User: The target is a DUF5672 domain-containing protein from Dyadobacter.

Target sequence: MKELVTVIIPILEPQINPTEEKLLHHALHVLSGHPIIFVAGEGADLSVVREHAEHIDVVHFPKRFFESREHLGQLLLMSDFYDRFNWCDFLLIHELNSWVVKDELHYWCKQGYDYLKAGPALPDPGASPGFLKRISGLSDDEKRVIGSGYTDNGLYLCRIERMTAALKSKRSVAHQYRHSAGLPYADSVFWELEANRFLPHLRKPTEIVRSHFAQYGVRYQDGGTLPFALTGISRNNIQDIPYFKNLPETE

Starting nanobody, numbered sequentially: EVQLVESGGGLVQPGGSLRLSCTTSTSGFIVFRRGWYRQAPGKQRELVASIYTNGFTLYADSMKGRFTISRDNARNTVFLEMNNLTTEDTAVYYCNAGARRYGGPGEGYWGQGTQVTVSS

This is the structural model for those sequences.
Amino acid sequence: MKELVTVIIPILEPQINPTEEKLLHHALHVLSGHPIIFVAGEGADLSVVREHAEHIDVVHFPKRFFESREHLGQLLLMSDFYDRFNWCDFLLIHELNSWVVKDELHYWCKQGYDYLKAGPALPDPGASPGFLKRISGLSDDEKRVIGSGYTDNGLYLCRIERMTAALKSKRSVAHQYRHSAGLPYADSVFWELEANRFLPHLRKPTEIVRSHFAQYGVRYQDGGTLPFALTGISRNNIQDIPYFKNLPETE
Amino acid sequence: EVQLVESGGGLVQPGGSLRLSCTTSTSGFIVFRRGWYRQAPGKQRELVASIYTNGFTLYADSMKGRFTISRDNARNTVFLEMNNLTTEDTAVYYCNAGARRYGGPGEGYWGQGTQVTVSS
Repeated sequence: MKELVTVIIPILEPQINPTEEKLLHHALHVLSGHPIIFVAGEGADLSVVREHAEHIDVVHFPKRFFESREHLGQLLLMSDFYDRFNWCDFLLIHELNSWVVKDELHYWCKQGYDYLKAGPALPDPGASPGFLKRISGLSDDEKRVIGSGYTDNGLYLCRIERMTAALKSKRSVAHQYRHSAGLPYADSVFWELEANRFLPHLRKPTEIVRSHFAQYGVRYQDGGTLPFALTGISRNNIQDIPYFKNLPETE
Repeated sequence: EVQLVESGGGLVQPGGSLRLSCTTSTSGFIVFRRGWYRQAPGKQRELVASIYTNGFTLYADSMKGRFTISRDNARNTVFLEMNNLTTEDTAVYYCNAGARRYGGPGEGYWGQGTQVTVSS
């Protein structure tokens, strides 16, 4: 029997900062009922991660994929990444800019969606001048606008089998995205705009349902209905997010 | 409840081999991960290997090549095959499980340990 879902926490170089440590500590607590596996570059120094966990399990990939978020995005557009975890049905990719409010992960896995992520940080970036064009027809400015709509949104739930099917079906387009200079967060743009372009590979929620899955943290209004997760959290904005103003430091 | 029983430890000469076993009995829990840890005298407990559902395995970097984790799901048993042992492998070896009740938080469970002594 396959495991329903595994939590994947990518660790980038250089060292994780104190805010990311708090997010890591919380993730290990709130998601403790699921397998949690770190992904990191070969030879990575994980000493800080080990301070927060009784044990850690790590899957290593080539070091270059962890030198920046752009390089991680290249790895996340490779079928080999998802195939490494094909002993489970789903992955929750949990970058260290996200906060799961309460463990509803099994519930979301069973809603029939193949891909769930917070909406873009910018209003309607997919309807801007790139949506109807292939990536090869985008100017550097168009790439910058589209990609910036997905910055700081590093949590998604995906069905492995459907992700690999999309990457195999769109092998040439995925290659173009992995190598597209000047397109930040190319992995997110691919999943949001290209995966379903001609043949729908991914069942995605409506915007209303999506907003219950995850919200960009600085957009969460105090007193509103909490989503499953808040995303886009950094040391520069965490003090401005109402949810965190009253949160106990230890939980 | 989750109970873990280790066996297979003992005294072995350097260069020898041992196979440890850990049998899990559980009621009302889902076991999603099992692993082997060891603790040498005066040292902290360290991970040796983990095995997940469907047989996915991970090893601590220092253990690669000499130790193999495996399982028999029909008997709820995981194994650690240890080859080419040295005196530095002398330790108490513990079985560990990550488990949860349906919908509950994950908890770690430990066996009582089995002693492995490598001595000429």

Model: Every structure and binding effect here is a computer prediction, not a measurement.

User: So if I introduce G98R, does binding go down?

Model: No, predicted binding goes up sharply. Gly98, in the binder's CDR3, has no stable contact with the target, whereas arginine hydrogen-bonds to the backbone of target Ser32. That new anchor probably outweighs the packing lost between binder Arg33 and target His55. This variant becomes the template, the design that further mutations build on.

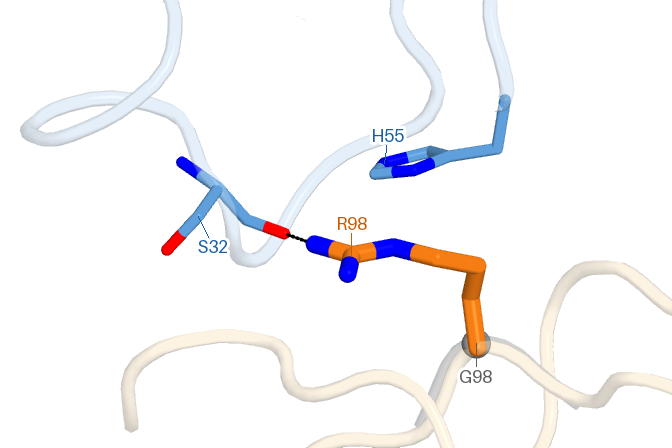
G98R near target Ser32 and His55, with the old side chain gray, the new one orange and target residues blue. Throughout, dashed lines are the polar contacts of just the one model drawn; a bond that most other predictions lack is treated as absent in the text.

User: Does F56L+L58F make this binder stickier to the target?

Model: No, it is predicted to be far less sticky. In the template's CDR2, Phe56 rests against target Arg84 and Trp87, and Leu58 against Asp57 and Val59. Swapping them leaves no reliable binding pose. The ring's location seems to matter, though neither mutation can be blamed alone. The template stays.

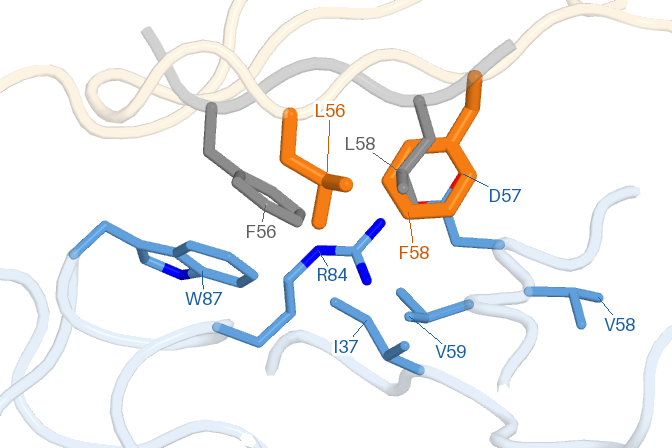
F56L+L58F with target Ile37, Asp57, Val59, Arg84 and Trp87.

User: Estimate whether Y52S+N54A improves, impairs, or maintains binding.

Model: It likely impairs binding severely. Binder Tyr52 lies against target Pro35, Ile37, Asp57 and Trp87 and hydrogen-bonds to Asp57, while binder Asn54 touches Trp87 and bonds to its backbone. The variant cannot be placed with confidence, plausibly because two small side chains cannot fill that space. Both mutations are dropped.

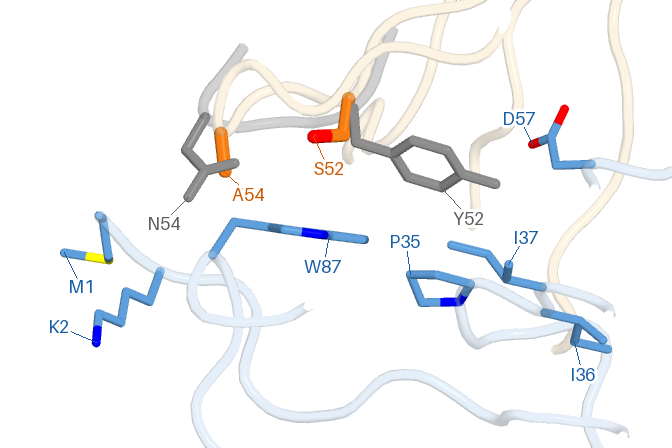
Y52S+N54A laid onto the template's pose, with target Pro35, Ile37, Asp57 and Trp87.

User: Claim: the R34M+Y102D variant is a better binder than the template. Agree or disagree?

Model: Agree, it is predicted to bind better. Neither position 34 in CDR1 nor 102 in CDR3 holds a lasting contact with the target, before or after, and binder Leu58 even loses its packing on target Val59. The contacts don't explain the gain. Both mutations join the template.

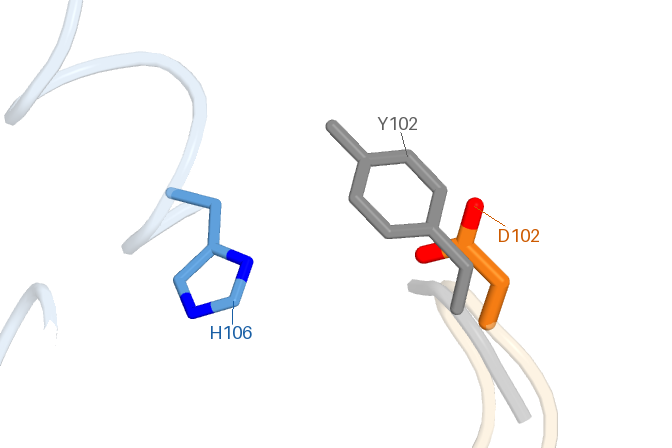
Y102D with target His106.

User: Should F56L on its own be avoided?

Model: Yes, modelled binding drops steeply. Binder Phe56 packs against target Trp87 in this template. Leucine touches both Trp87 and Arg84, but the pose moves: binder Phe32 leaves target Gly33 and His34, and binder Tyr52 leaves Pro35. New contacts with target Met1, Glu3 and the Arg84 backbone apparently don't compensate. The flat ring may seat the binder in a way leucine cannot, so Phe56 stays.

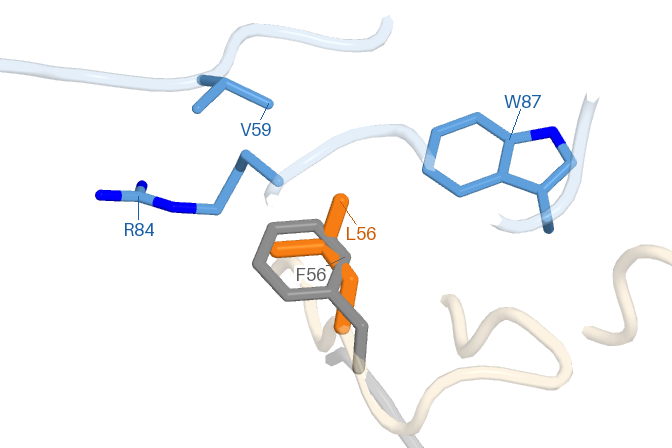
F56L with target Val59, Arg84 and Trp87, the old binder laid onto the new pose.

User: So if I introduce T53K+N54R, does binding go down?

Model: No, computed binding goes up. In CDR2, Thr53 hydrogen-bonds to target Glu3, while lysine packs against it and forms a salt bridge. Arg54 gives up asparagine's bond to the target Trp87 backbone but still touches that residue and reaches Met1 and Lys2. Binder Leu58 also regains target Val59. Long side chains seem to suit the target's N-terminus, though the credit belongs to the pair. Both enter the template.

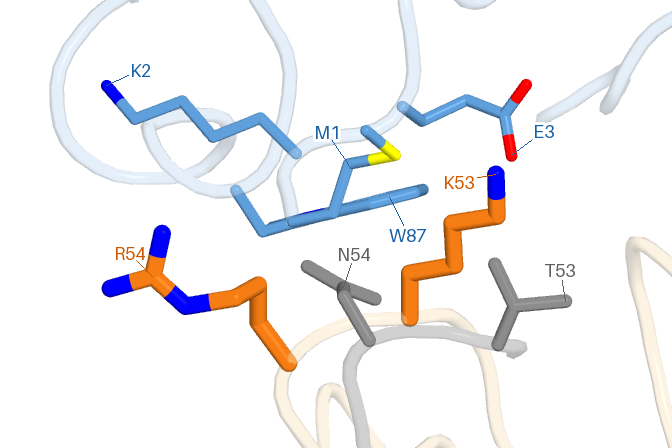
T53K+N54R with target Met1, Lys2, Glu3 and Trp87.

User: Does Y52H+R100H make this binder stickier?

Model: No, much less sticky, by prediction. The mutations replace Tyr52, which spans target Pro35, Ile37, Asp57 and Trp87, and CDR3's Arg100, which lies on target Gly33 and hydrogen-bonds to its backbone. No convincing pose emerges. Histidine is shorter than either residue and may fall short at one site or both. The template is unchanged.

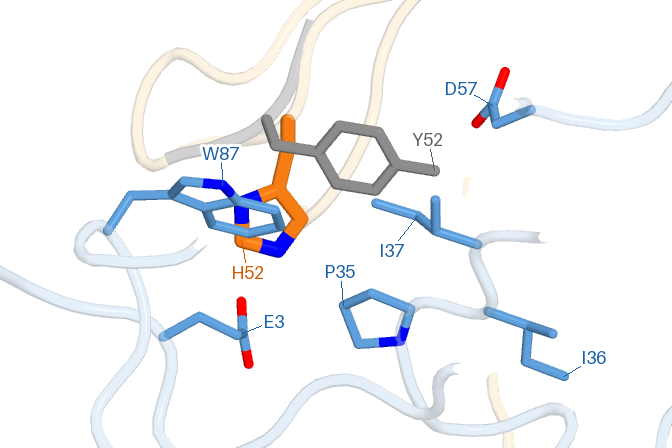
Y52H, from Y52H+R100H, laid onto the template's pose with target Pro35, Ile37, Asp57 and Trp87.

User: Estimate whether R54N+L58N improves, impairs, or maintains binding.

Model: It likely impairs binding badly. Position 54 trades packing on target Met1, Lys2 and Trp87 for hydrogen bonds to Asn86 and the backbones of Asp83 and Arg84. Position 58 keeps target Val59, loses Asp57 and bonds to the Val58 backbone. The binder shifts, taking its Phe32 off target Gly33, His34 and Pro35 and onto Lys2 and Glu3. The new hydrogen bonds seem a poor exchange for the original packing, and neither mutation is kept.

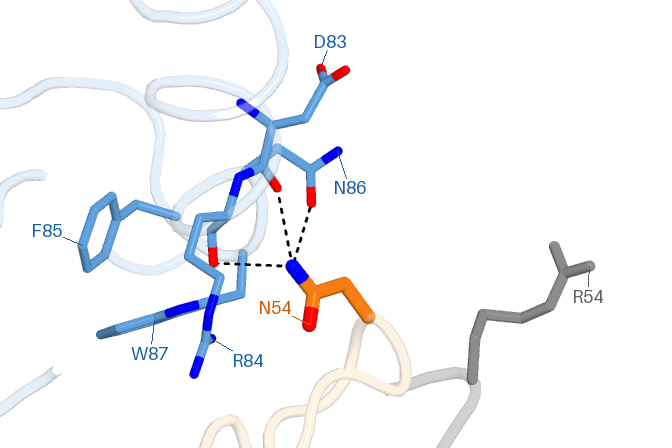
R54N, from R54N+L58N, with target Asp83, Arg84, Asn86 and Trp87, the old binder laid onto the new pose.

User: Claim: the R100K+G106L variant is a better binder than the template. Agree or disagree?

Model: Disagree; it is expected to bind far worse. In the template's CDR3, Arg100 bonds to the backbone of target Gly33, and the Gly106 backbone bonds to target Ser32. The variant finds no dependable pose. Lysine keeps the charge but lacks arginine's broad hydrogen-bonding group, and leucine may crowd or stiffen the loop. Either could be responsible, and the template stands.

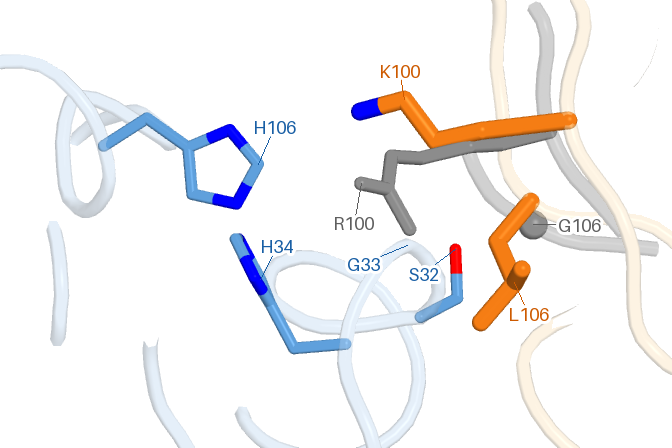
R100K+G106L laid onto the template's pose, with target Ser32, Gly33, His34 and His106.

User: Should F56V be avoided?

Model: Yes, predicted binding falls a long way. Binder Phe56 covers target Arg84 and Trp87, but valine reaches only Trp87, and binder Arg54 loses its own contact with Trp87. Together with F56L, this suggests that being hydrophobic is not enough here and that the broad ring matters. Phe56 remains.

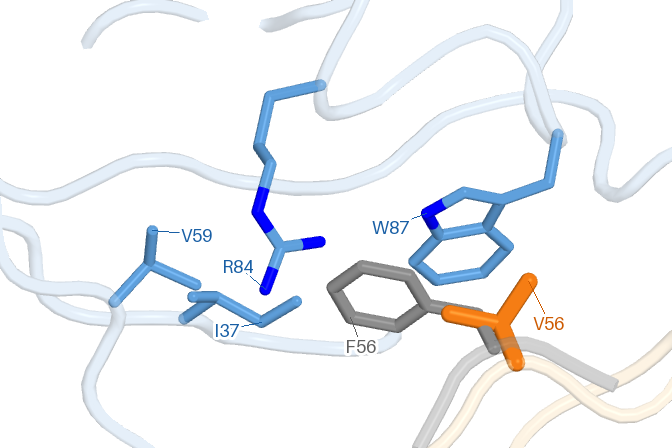
F56V with target Ile37, Val59, Arg84 and Trp87.

User: So if I introduce S50N, does binding go down?

Model: No, it holds steady in the prediction. Ser50, in CDR2, hydrogen-bonds to target Asp57. Asparagine keeps that bond and adds some packing on the same residue, and binder Gly106 picks up a backbone-to-backbone bond with target Ser32. The additions bring no clear benefit, so the template keeps serine.

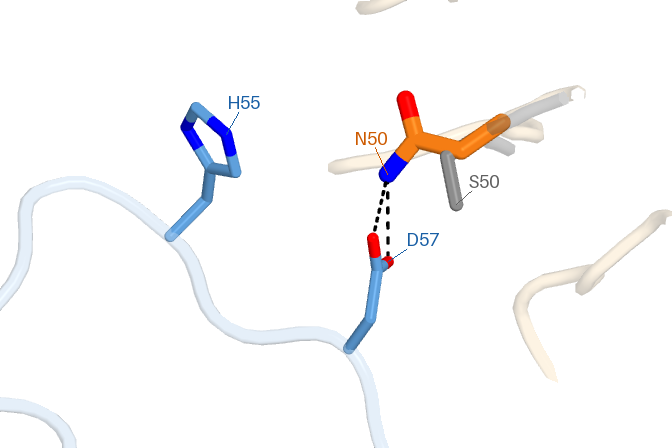
S50N with target His55 and Asp57.

User: Does S50V+F56V make this binder stickier?

Model: No, it is modelled as far less sticky. Valine at 50 cannot hydrogen-bond and only grazes target Asp57, while valine at 56 again holds Trp87 without Arg84. Binder Tyr52 also stops packing on Asp57, and binder Lys53 loses target Glu3, salt bridge included. F56V already carries a large predicted penalty alone, so the cost of S50V is unclear. Neither is adopted.

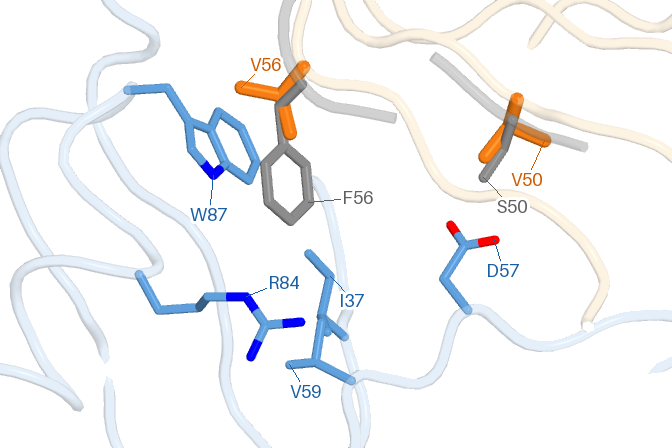
S50V+F56V with target Ile37, Asp57, Val59, Arg84 and Trp87.

User: Estimate whether R100D+G104E improves, impairs, or maintains binding.

Model: It likely impairs binding heavily. Binder Arg100 bonds to the backbone of target Gly33, which binder Gly104 only brushes. With two acidic residues there, the pose is too uncertain to read. Aspartate is short and cannot donate arginine's hydrogen bond, which may explain the loss, though glutamate could contribute. The template carries on as it is.

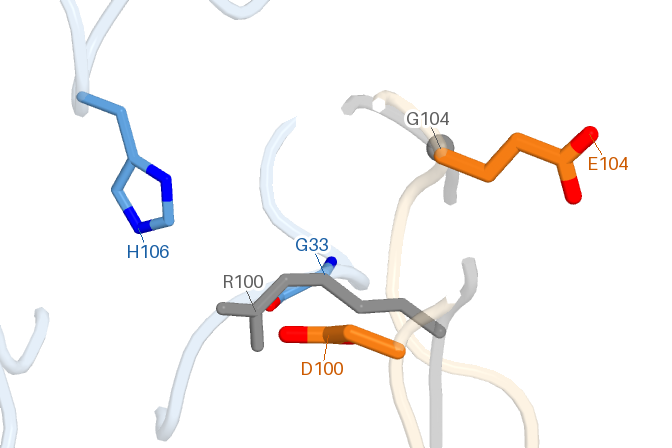
R100D+G104E laid onto the template's pose, with target Gly33 and His106.

User: Claim: the S50H variant is a better binder than the template. Agree or disagree?

Model: Disagree; predicted binding is about equal. Like asparagine, histidine preserves serine's hydrogen bond to target Asp57 and adds packing against it. The position seems to accept hydrogen-bond donors of several sizes without rewarding the extra bulk. Ser50 stays.

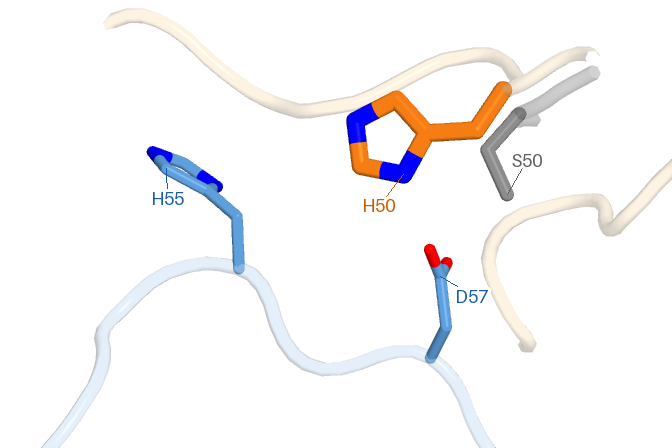
S50H with target His55 and Asp57.

User: Should F32Y+S50D be avoided?

Model: Yes, computed binding drops sharply. Phe32, in the binder's CDR1, lies across target Gly33, His34 and Pro35, and Ser50 bonds to target Asp57. The variant has no trustworthy pose. Aspartate would put a negative charge beside Asp57, and tyrosine's hydroxyl may not fit against the loop, but the effects can't be separated. Both mutations are discarded.

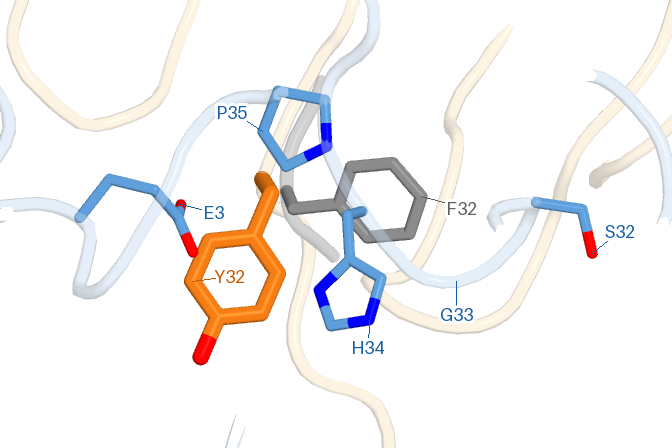
F32Y, from F32Y+S50D, laid onto the template's pose with target Gly33, His34 and Pro35.

User: So if I introduce L58F+G106D, does binding go down?

Model: Yes, it is predicted to drop a great deal. Binder Leu58 sits on target Asp57 and Val59, and binder Gly106 bonds through its backbone to target Ser32. The variant settles into no credible pose. Phenylalanine may be too bulky against the target strand, or the CDR3 loop may need glycine's flexibility. Neither change is tested alone, and the template keeps both residues.

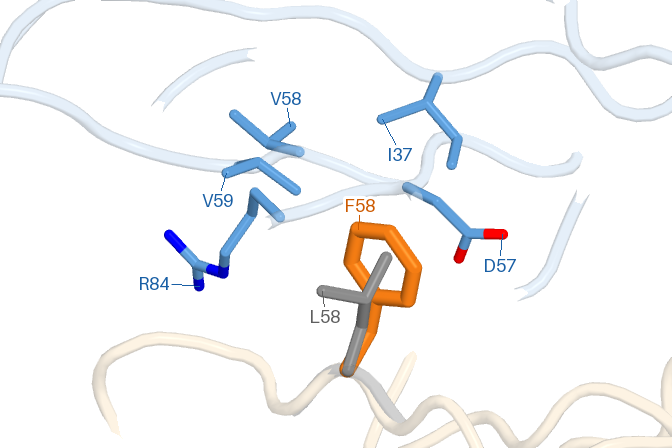
L58F, from L58F+G106D, with target Ile37, Asp57, Val58 and Val59.

User: Does L58I make this binder stickier?

Model: No, it is predicted to be about equally sticky. Isoleucine keeps leucine's packing on target Asp57 and Val59 and adds Ile37, while binder Phe56 gains Val59. An aliphatic side chain of the same size apparently serves just as well, and the template retains Leu58.

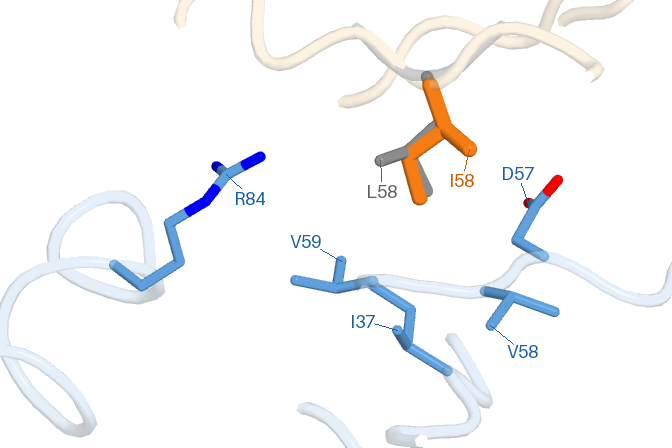
L58I with target Ile37, Asp57 and Val59.

User: Which design comes out best, and what does this target want from a binder?

Model: The best carries R34M+T53K+N54R+G98R+Y102D. It has a confidently modelled interface and is predicted to bind far better than the starting nanobody.

Final sequence: EVQLVESGGGLVQPGGSLRLSCTTSTSGFIVFRMGWYRQAPGKQRELVASIYKRGFTLYADSMKGRFTISRDNARNTVFLEMNNLTTEDTAVYYCNARARRDGGPGEGYWGQGTQVTVSS

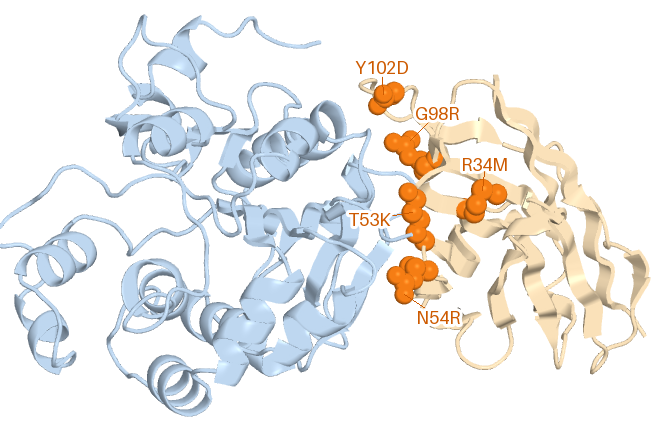
The whole final complex, with the target pale blue, the binder pale orange and side chains that differ from the start as orange spheres.

The predictions favor an aromatic core on the binder: Phe32 on the target's Gly33 to Pro35 loop, Tyr52 among Pro35, Ile37, Asp57 and Trp87, and Phe56 on Arg84 and Trp87. The evidence is firmest for Phe56, the only one of the three mutated alone.

Around that core, they favor polar partners matched to the target. Target Asp57 takes a salt bridge from binder Arg33 and hydrogen bonds from Tyr52 and position 50, where serine, asparagine and histidine all serve. The target's N-terminus suits the long, basic pair Lys53 and Arg54, with lysine meeting Glu3. The backbone of target Ser32 and Gly33 takes bonds from binder Arg98 and Arg100, with Gly106 also bonding to Ser32. Binder position 58 suits leucine or isoleucine against target Val59, and framework Tyr37 rests on target His55. Met34 and Asp102 are favored together, for no evident structural reason.

The predictions argue most directly against leucine or valine at binder position 56. From paired mutations only, they also caution against shrinking Tyr52, replacing Phe32, Arg100 or Gly106, and placing valine or aspartate at 50 or phenylalanine or asparagine at 58. Extra contacts alone do not ensure better predicted binding, especially when they come with Phe32 moving off its target loop.